# Tuning a minibinder against a bacterial isomerase

The target is 5-carboxymethyl-2-hydroxymuconate isomerase from Rhodobacterales. The site is a mostly helical surface, rich in alanine, threonine and nonpolar residues, with a few charged side chains and neighboring loops.

Target sequence: MPQADFSYSSQLTLDASAILATIETVVSAIDSGAGQCKGRAHPIKDTHHTHALLRLRMLNKPHRDDAFMQALLAELQTALTPLIPSPCILGIELGFLEPHYASTTLD

Starting minibinder, 72 residues: NEFREFVKRLFKFLFKVMRILAELIAELRNSPNRSEEVKFYENELLRMNSRVMAIMRFLKKILDALDGKDND

Predicted complex (target, then binder):
């Protein structure tokens, strides 16, 4: 299950729910085996410069090689750019979850 | 199953539509002459893109229900 953290300068007027849903949609389109993206958005009151950062972490699986991750990065840039007001510096960081990671469903 | 494959094909098609819409929006957003008419078309494309994404989310729910939960 991918984990998404989207931090942004709070003066940006954007639809955080739509951005989180878009991240999940893009991941699903690129990796048909990916589960739900657990996304969270954090408006940051004090930021140096106007910027947003997506940190997306997923399990390290053999098909997620460099070429795959580069393709996913490009698709995320394309999909997110129109959803974020300008001027803004958008950062996207893809990575893998640490080996000692657990996910538990609480009913 | 044929229904599942149809849903997967539709999802992939809509993803291509979404990517094109995002590129068109970027072109209008970066236009050197952003008239009120250009801004109107930009906003309409944003609305269309939002609708496409909503359909894709629904299709994903269908696929998840059909495939079971083999999550990351």
């Amino acid at each position: 299950m991918p984990q998404a953290d989207f931090s942004y300068s709070s003066q940006l007027t954007l639809d955080a729910s739509a951005i989180l849903a878009t991240i999940e949609t893009v991941v699903s389109a690129i990796d048909s085996g990916a589960g739900q993206c657990k996304g969270r958005a954090h408006p940051i009151k004090d930021t140096h410069h106007t910027h947003a950062l997506l940190r997306l972490r997923m399990l390290n699986k053999p098909h997620r090689d460099d070429a795959f991750m580069q393709a996913l990065l490009a698709e995320l840039q394309t999909a997110l750019t129109p959803l974020i007001p300008s001027p803004c510096i958008l950062g996207i960081e893809l990575g893998f979850l640490e080996p000692h990671y657990a996910s538990t469903t609480l009913d | 199953n044929e229904f599942r494959e149809f849903v997967k094909r539709l999802f992939k098609f809509l993803f291509k539509v979404m990517r094109i819409l995002a590129e068109l929006i970027a072109e209008l957003r970066n236009s050197p002459n952003r008239s009120e008419e250009v801004k109107f078309y930009e906003n309409e494309l944003l609305r269309m893109n939002s609708r496409v994404m909503a359909i894709m989310r629904f299709l994903k729910k269908i696929l998840d229900a059909l495939d079971g939960k083999d999550n990351d």

The binder lays two helices across this site and ends in a short tail. Each round mutates the parent, meaning the best design so far. All structures and binding outcomes here come from computation rather than experiment.

## Round 1: Arg19Ala

The Arg19Ala variant is predicted to leave the binder less able to bind the target. In the parent, Arg19 on helix 1 forms a salt bridge with the target's Glu75. Alanine has neither the charge nor the reach for that pairing, which may be why the variant cannot be placed reliably on the target. Arg19 stays.

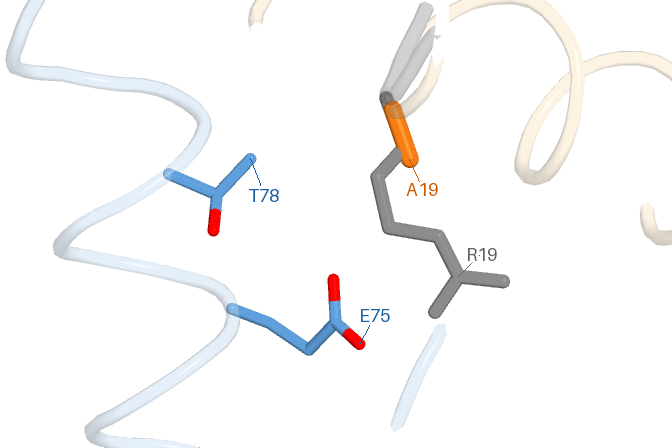
Arg19Ala near target Glu75 and Thr78, with the old side chain in gray, the new one in orange and target residues in blue. These views use one predicted model apiece and draw its polar contacts as dashes; the discussion ignores those that don't recur across predictions.

## Round 2: Phe15Glu

With Phe15Glu, the binder is expected to bind less tightly. Phe15, on helix 1, rests against the target's Val26, Ala29, Ile30 and Glu75. The variant yields no trustworthy bound structure, but glutamate would bring a negative charge to a largely nonpolar patch beside another acid, a likely mismatch. The mutation is dropped.

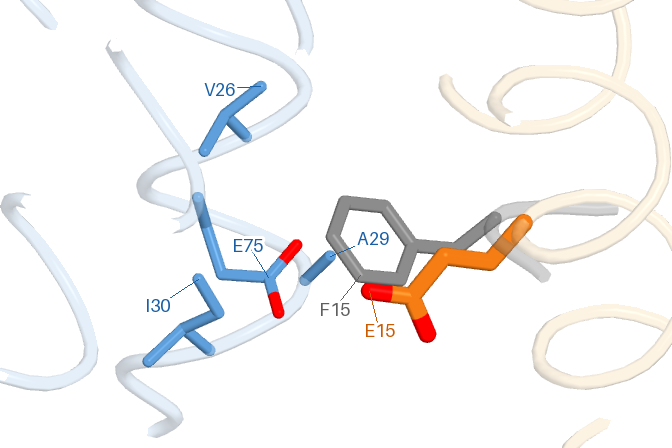
Phe15Glu beside target Val26, Ala29, Ile30 and Glu75.

## Round 3: Asn49Tyr

The predicted effect of Asn49Tyr on binding, judged against the parent, is an improvement. Asn49 on helix 2 has no consistent partner, whereas tyrosine lies against the target's Ala79 and Leu83 and hydrogen bonds to the Ala79 backbone. A long ring with a polar tip seems to suit this spot, even though the binder's Arg29 loses its hold on target Pro82. This variant becomes the parent.

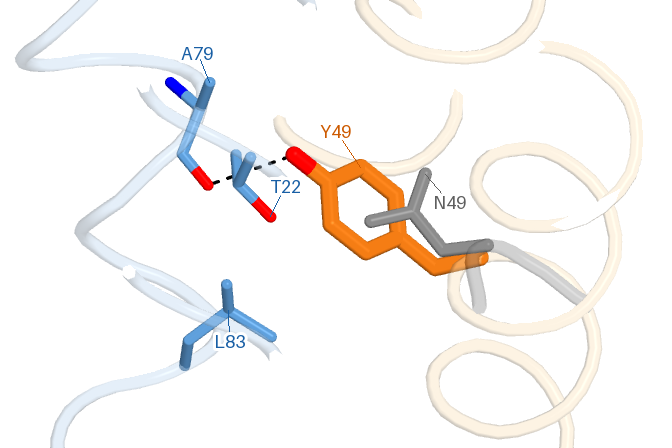
Asn49Tyr with target Thr22, Ala79 and Leu83.

## Round 4: Phe15Arg

The Phe15Arg variant is modelled as less able to bind. Arginine touches the target's Ala29 and hydrogen bonds to its backbone, but gives up the ring's contacts with Val26, Ile30 and Glu75. The binder's Arg29 also regains contact with target Pro82. These gains apparently cannot repay the lost packing, and Phe15 remains.

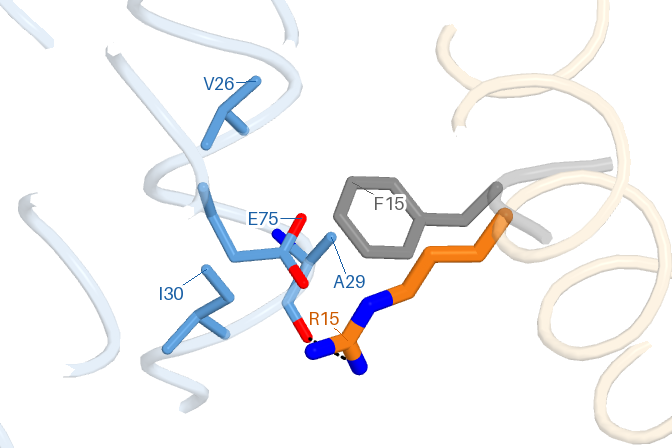
Phe15Arg among target Val26, Ala29, Ile30 and Glu75.

## Round 5: Asp72Lys

With Asp72Lys, the binder is predicted to bind about as tightly as before. In the starting model, this last residue of the tail forms salt bridges with the target's Lys61 and Arg64, but in the current parent it has no stable contact. Lysine only grazes target Met1. A loosely held tail could explain why reversing the charge matters so little. The parent is unchanged.

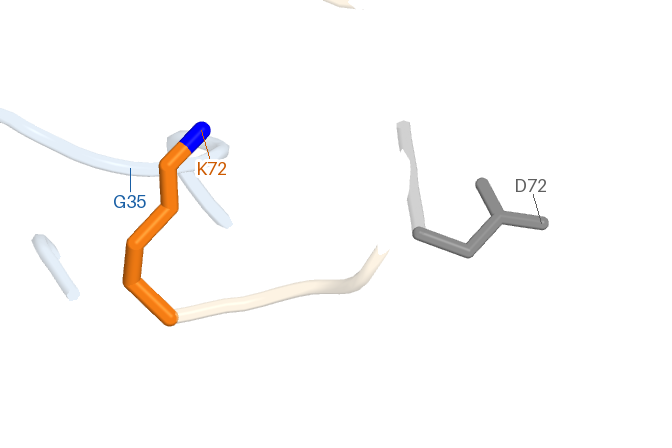
Asp72Lys near target Gly35, with the old binder overlaid on the new pose.

## Round 6: Arg19His/Ile25Trp/Asp72His

The computed effect of Arg19His/Ile25Trp/Asp72His is a reduction in binding. His19 trades the salt bridge to target Glu75 for a hydrogen bond and touches target Thr78. Trp25, on helix 1, keeps isoleucine's contact with the target's Pro82 and adds Thr81, while His72 settles against target Met1.

Meanwhile, the binder's Arg29 loses its hydrogen bonds to the target backbone at Thr81 and Ile84 and bonds to Ser86 instead. New contacts evidently need not make up for displaced ones, though no single mutation can be blamed. All three are discarded.

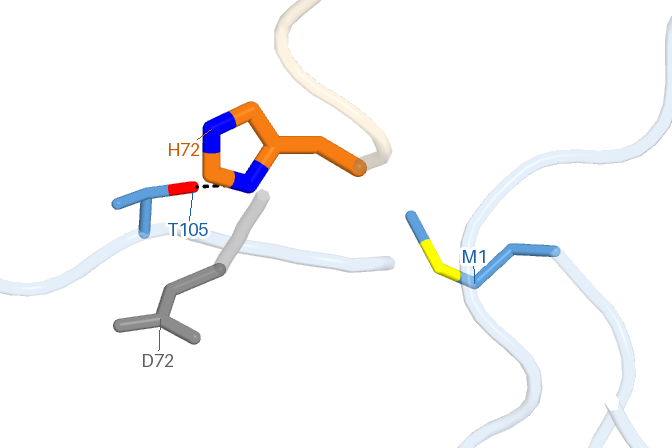
Asp72His with target Met1 and Thr105, the old binder overlaid on the new pose.

## Round 7: Phe15Met/Leu46Ile/Tyr49Asp

The Phe15Met/Leu46Ile/Tyr49Asp variant is expected to be less able to bind. It removes the rings that meet the target around Val26 and Ala79, and reshapes Leu46, which leans from helix 2 onto target Pro82. No dependable model of the complex emerges. Lost aromatic packing is a plausible cause, but the mutations cannot be separated, and none is kept.

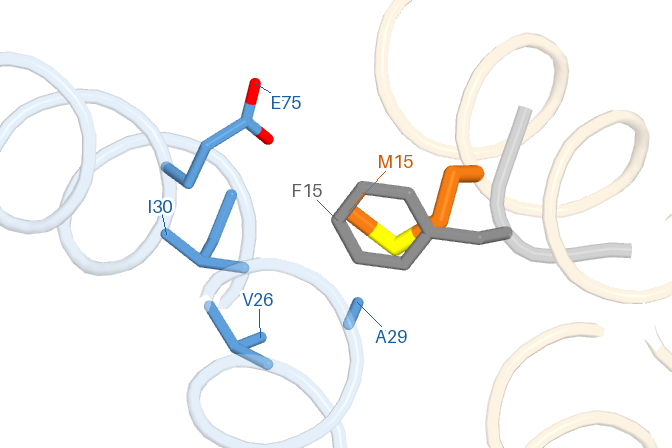
Phe15Met facing target Val26, Ala29, Ile30 and Glu75.

## Round 8: Arg29Gln

With Arg29Gln, the binder is predicted to bind more tightly. Near the end of helix 1, arginine hydrogen bonds to the target backbone at Thr81 and Ile84. Glutamine instead bonds to the backbone of target Pro82 and nestles against that residue. The shorter, neutral side chain may fit better here, although the binder's Leu46 slips away from the same proline. Gln29 is carried forward.

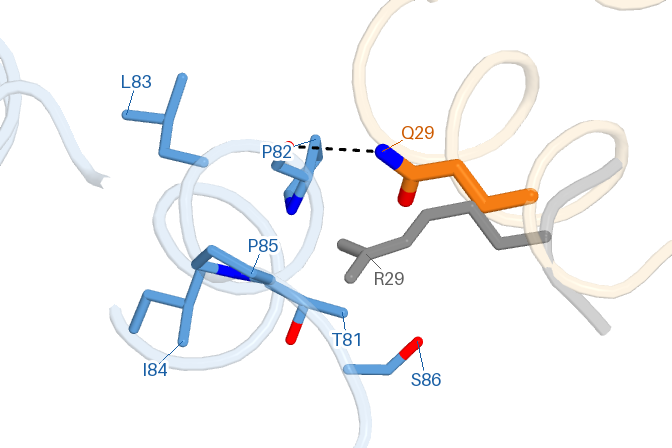
Arg29Gln alongside the target stretch from Thr81 to Ser86.

## Round 9: Leu46Val/Asp70Val/Asn71Phe

Judged against the parent, Leu46Val/Asp70Val/Asn71Phe brings a large reduction in predicted binding. Beforehand, Leu46 only brushes target Pro82, while in the tail Asp70 has no regular partner and Asn71 touches target Gly35. Afterward, the binder's placement is uncertain. Such modest contacts do not explain so large a drop. The parent stands.

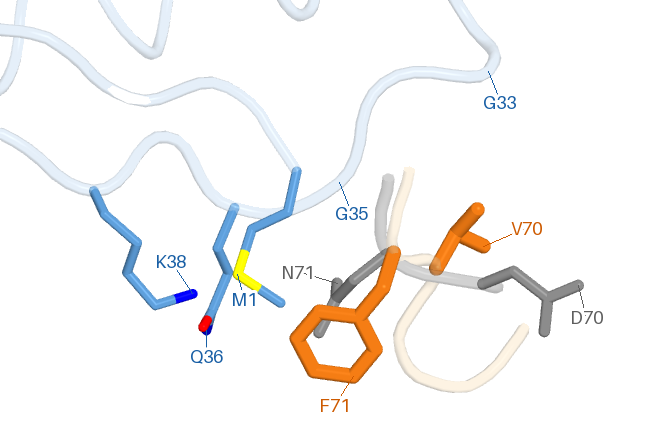
Asp70Val and Asn71Phe near target Met1, Gly33, Gly35, Gln36 and Lys38.

## Round 10: Tyr49Asn

The Tyr49Asn variant is predicted to leave the binder far less able to bind. Restoring asparagine removes the packing against the target's Ala79 and Leu83, along with the backbone hydrogen bond. Added contact between binder Arg19 and target Glu75 does not appear to compensate. This agrees with round 3, and Tyr49 is retained.

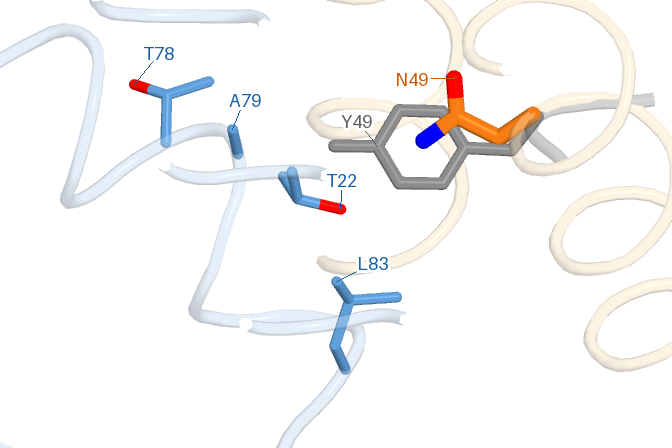
Tyr49Asn with target Thr22, Thr78, Ala79 and Leu83.

## Round 11: Ser50Phe

With Ser50Phe, the modelled binder holds the target more tightly. The small serine on helix 2 makes no lasting contact, but phenylalanine reaches the target's Ala18 and Leu83, probably extending the nonpolar surface covered by its neighbor on the binder, Tyr49. The binder's Met18 also gains contact with target Thr25. Phe50 joins the parent.

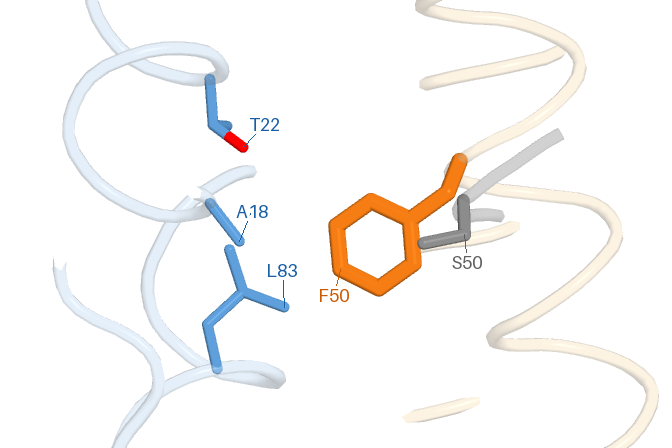
Ser50Phe beside target Ala18, Thr22 and Leu83.

## Round 12: Leu46Arg

The effect of Leu46Arg on computed binding is a large reduction. Leucine lightly touches the target's Pro82 and Leu83. Arginine hydrogen bonds to the Pro82 backbone, but the binder's Gln29 loses its own bond there. Farther off, binder Phe15 parts from target Val26, and binder Met18 from target Thr25. The long, charged side chain may compete with Gln29 and shift the helices. Leu46 stays.

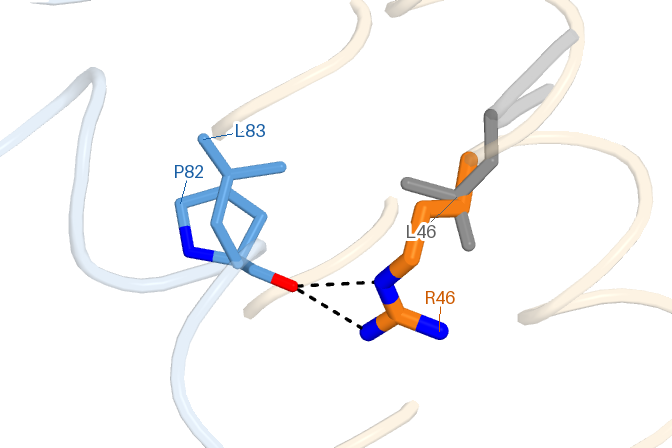
Leu46Arg next to target Pro82 and Leu83.

## Round 13: Phe11Tyr

The Phe11Tyr variant is expected to be better able to bind. On helix 1, phenylalanine lies against the target's Ser28 and Ala29, while tyrosine keeps only the Ala29 contact. The added hydroxyl might suit a partly exposed edge, but the contacts in this round do not account for the gain. Tyr11 is adopted.

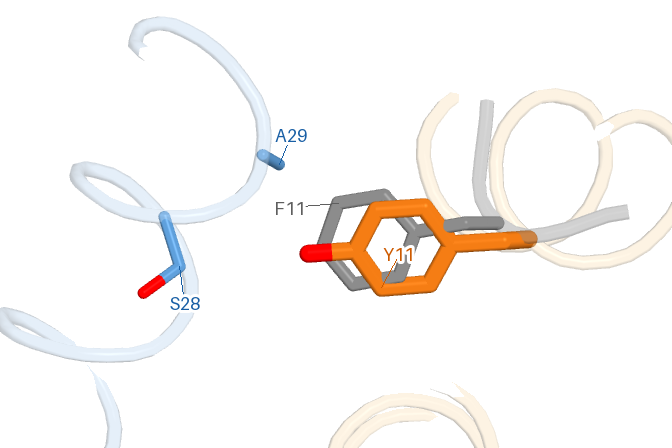
Phe11Tyr beside target Ser28 and Ala29.

## Round 14: Phe50Glu

With Phe50Glu, the binder is predicted to bind less tightly. The ring's contacts with the target's Ala18 and Leu83 vanish, and the new carboxylate sits near target Asp15. Binder Phe15 also loses touch with target Val26. Reduced packing and repulsion between like charges probably both contribute. Phe50 remains.

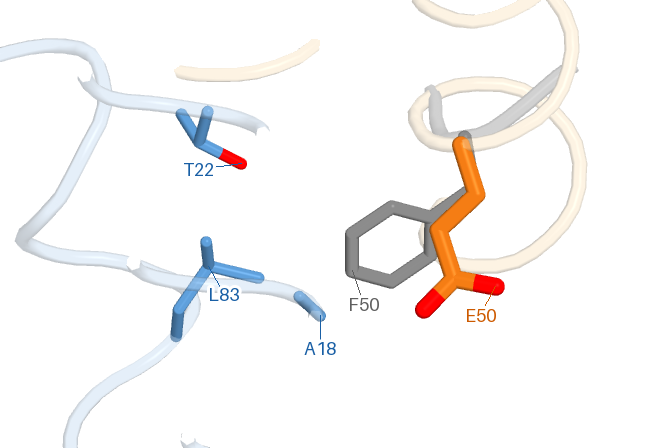
Phe50Glu with target Ala18, Thr22 and Leu83.

## Round 15: Lys8Leu/Ala26Thr/Met53Val

Relative to the parent, Lys8Leu/Ala26Thr/Met53Val improves predicted binding. On helix 1, position 8 has no persistent target contact before or after, while Thr26 rests on target Thr81 where alanine only skimmed Thr81 and Pro82. On helix 2, Val53 keeps methionine's contact with the target's Thr25 but lets go of Thr22.

The binder's Tyr49 now meets target Thr22, and its Arg57 gains packing and a backbone hydrogen bond at target Ala21. The helices may be seated more snugly, though no one mutation can take the credit. All three are carried forward.

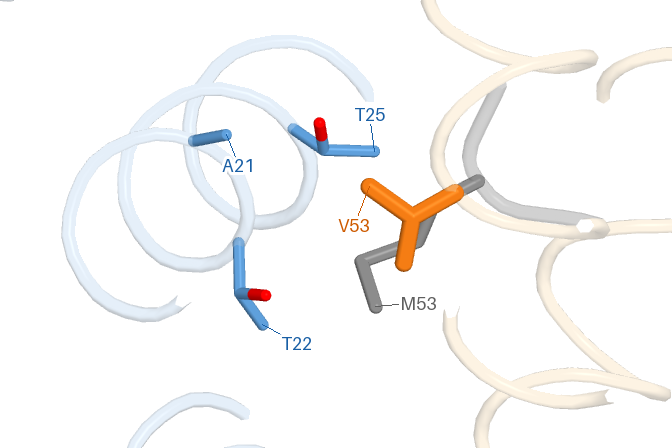
Met53Val near target Ala21, Thr22 and Thr25.

## Round 16: Lys60Arg

The Lys60Arg variant is predicted to leave the binder about as able to bind as its parent. Lysine on helix 2 lies against the target's Ser28, and arginine hydrogen bonds to that residue's backbone instead. This looks like an even trade between long, positive side chains, and Lys60 is kept.

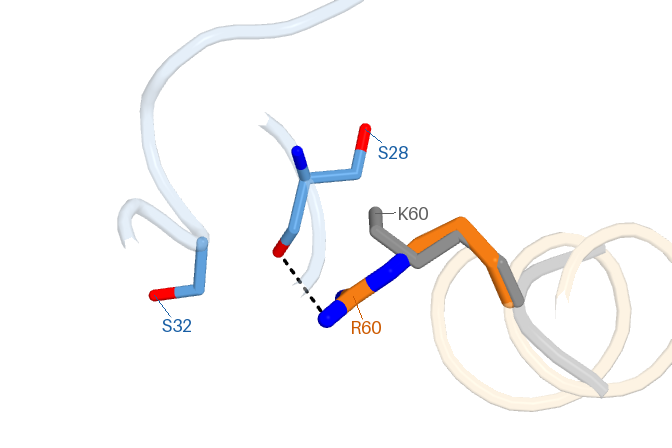
Lys60Arg with target Ser28 and Ser32.

## What this target wants from a binder

The best design comes from round 15 and carries Lys8Leu/Phe11Tyr/Ala26Thr/Arg29Gln/Asn49Tyr/Ser50Phe/Met53Val. It is predicted to bind far better than the starting design, and its interface is modelled with confidence.

Final sequence: NEFREFVLRLYKFLFKVMRILAELITELQNSPNRSEEVKFYENELLRMYFRVVAIMRFLKKILDALDGKDND

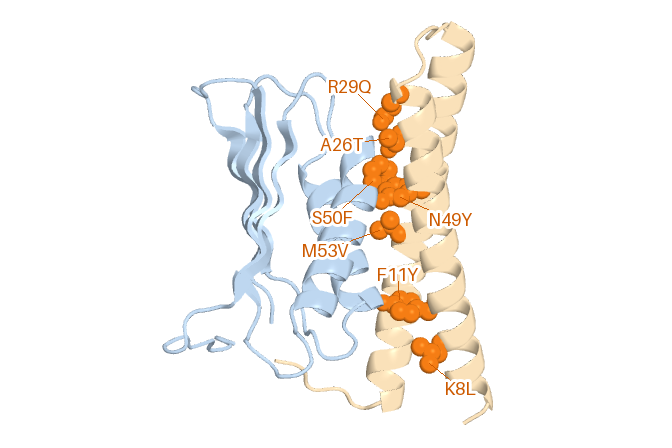
The final complex, with the target in pale blue, the binder in pale orange and side chains that differ from the start as orange spheres.

The predictions favor aromatic rings over the target's nonpolar patches. The binder's Phe15 covers target Val26, Ala29 and Ile30, and its Tyr49 and Phe50 gather around target Leu83, with the tyrosine also bonding to the backbone of target Ala79. Tyrosine is preferred to phenylalanine at binder position 11, where the final model shows hydrogen bonds to the target backbone at Ser28 and Ala29.

Among polar residues, they favor Arg19 opposite target Glu75 and a neutral Gln29 against target Pro82. The binder's Leu8, Thr26 and Val53 are supported only as a set. Its position 60 accepts lysine or arginine, and position 72 tolerates lysine in an earlier parent, although Asp72 pairs with target Lys61 and Arg64 again in the final model.

The predictions argue against glutamate or arginine at binder position 15, alanine at 19, arginine at 46, asparagine at 49 and glutamate at 50. On this surface, they favor adding nonpolar coverage, and a new hydrogen bond seems a poor bargain when it costs the packing around the binder's Phe15.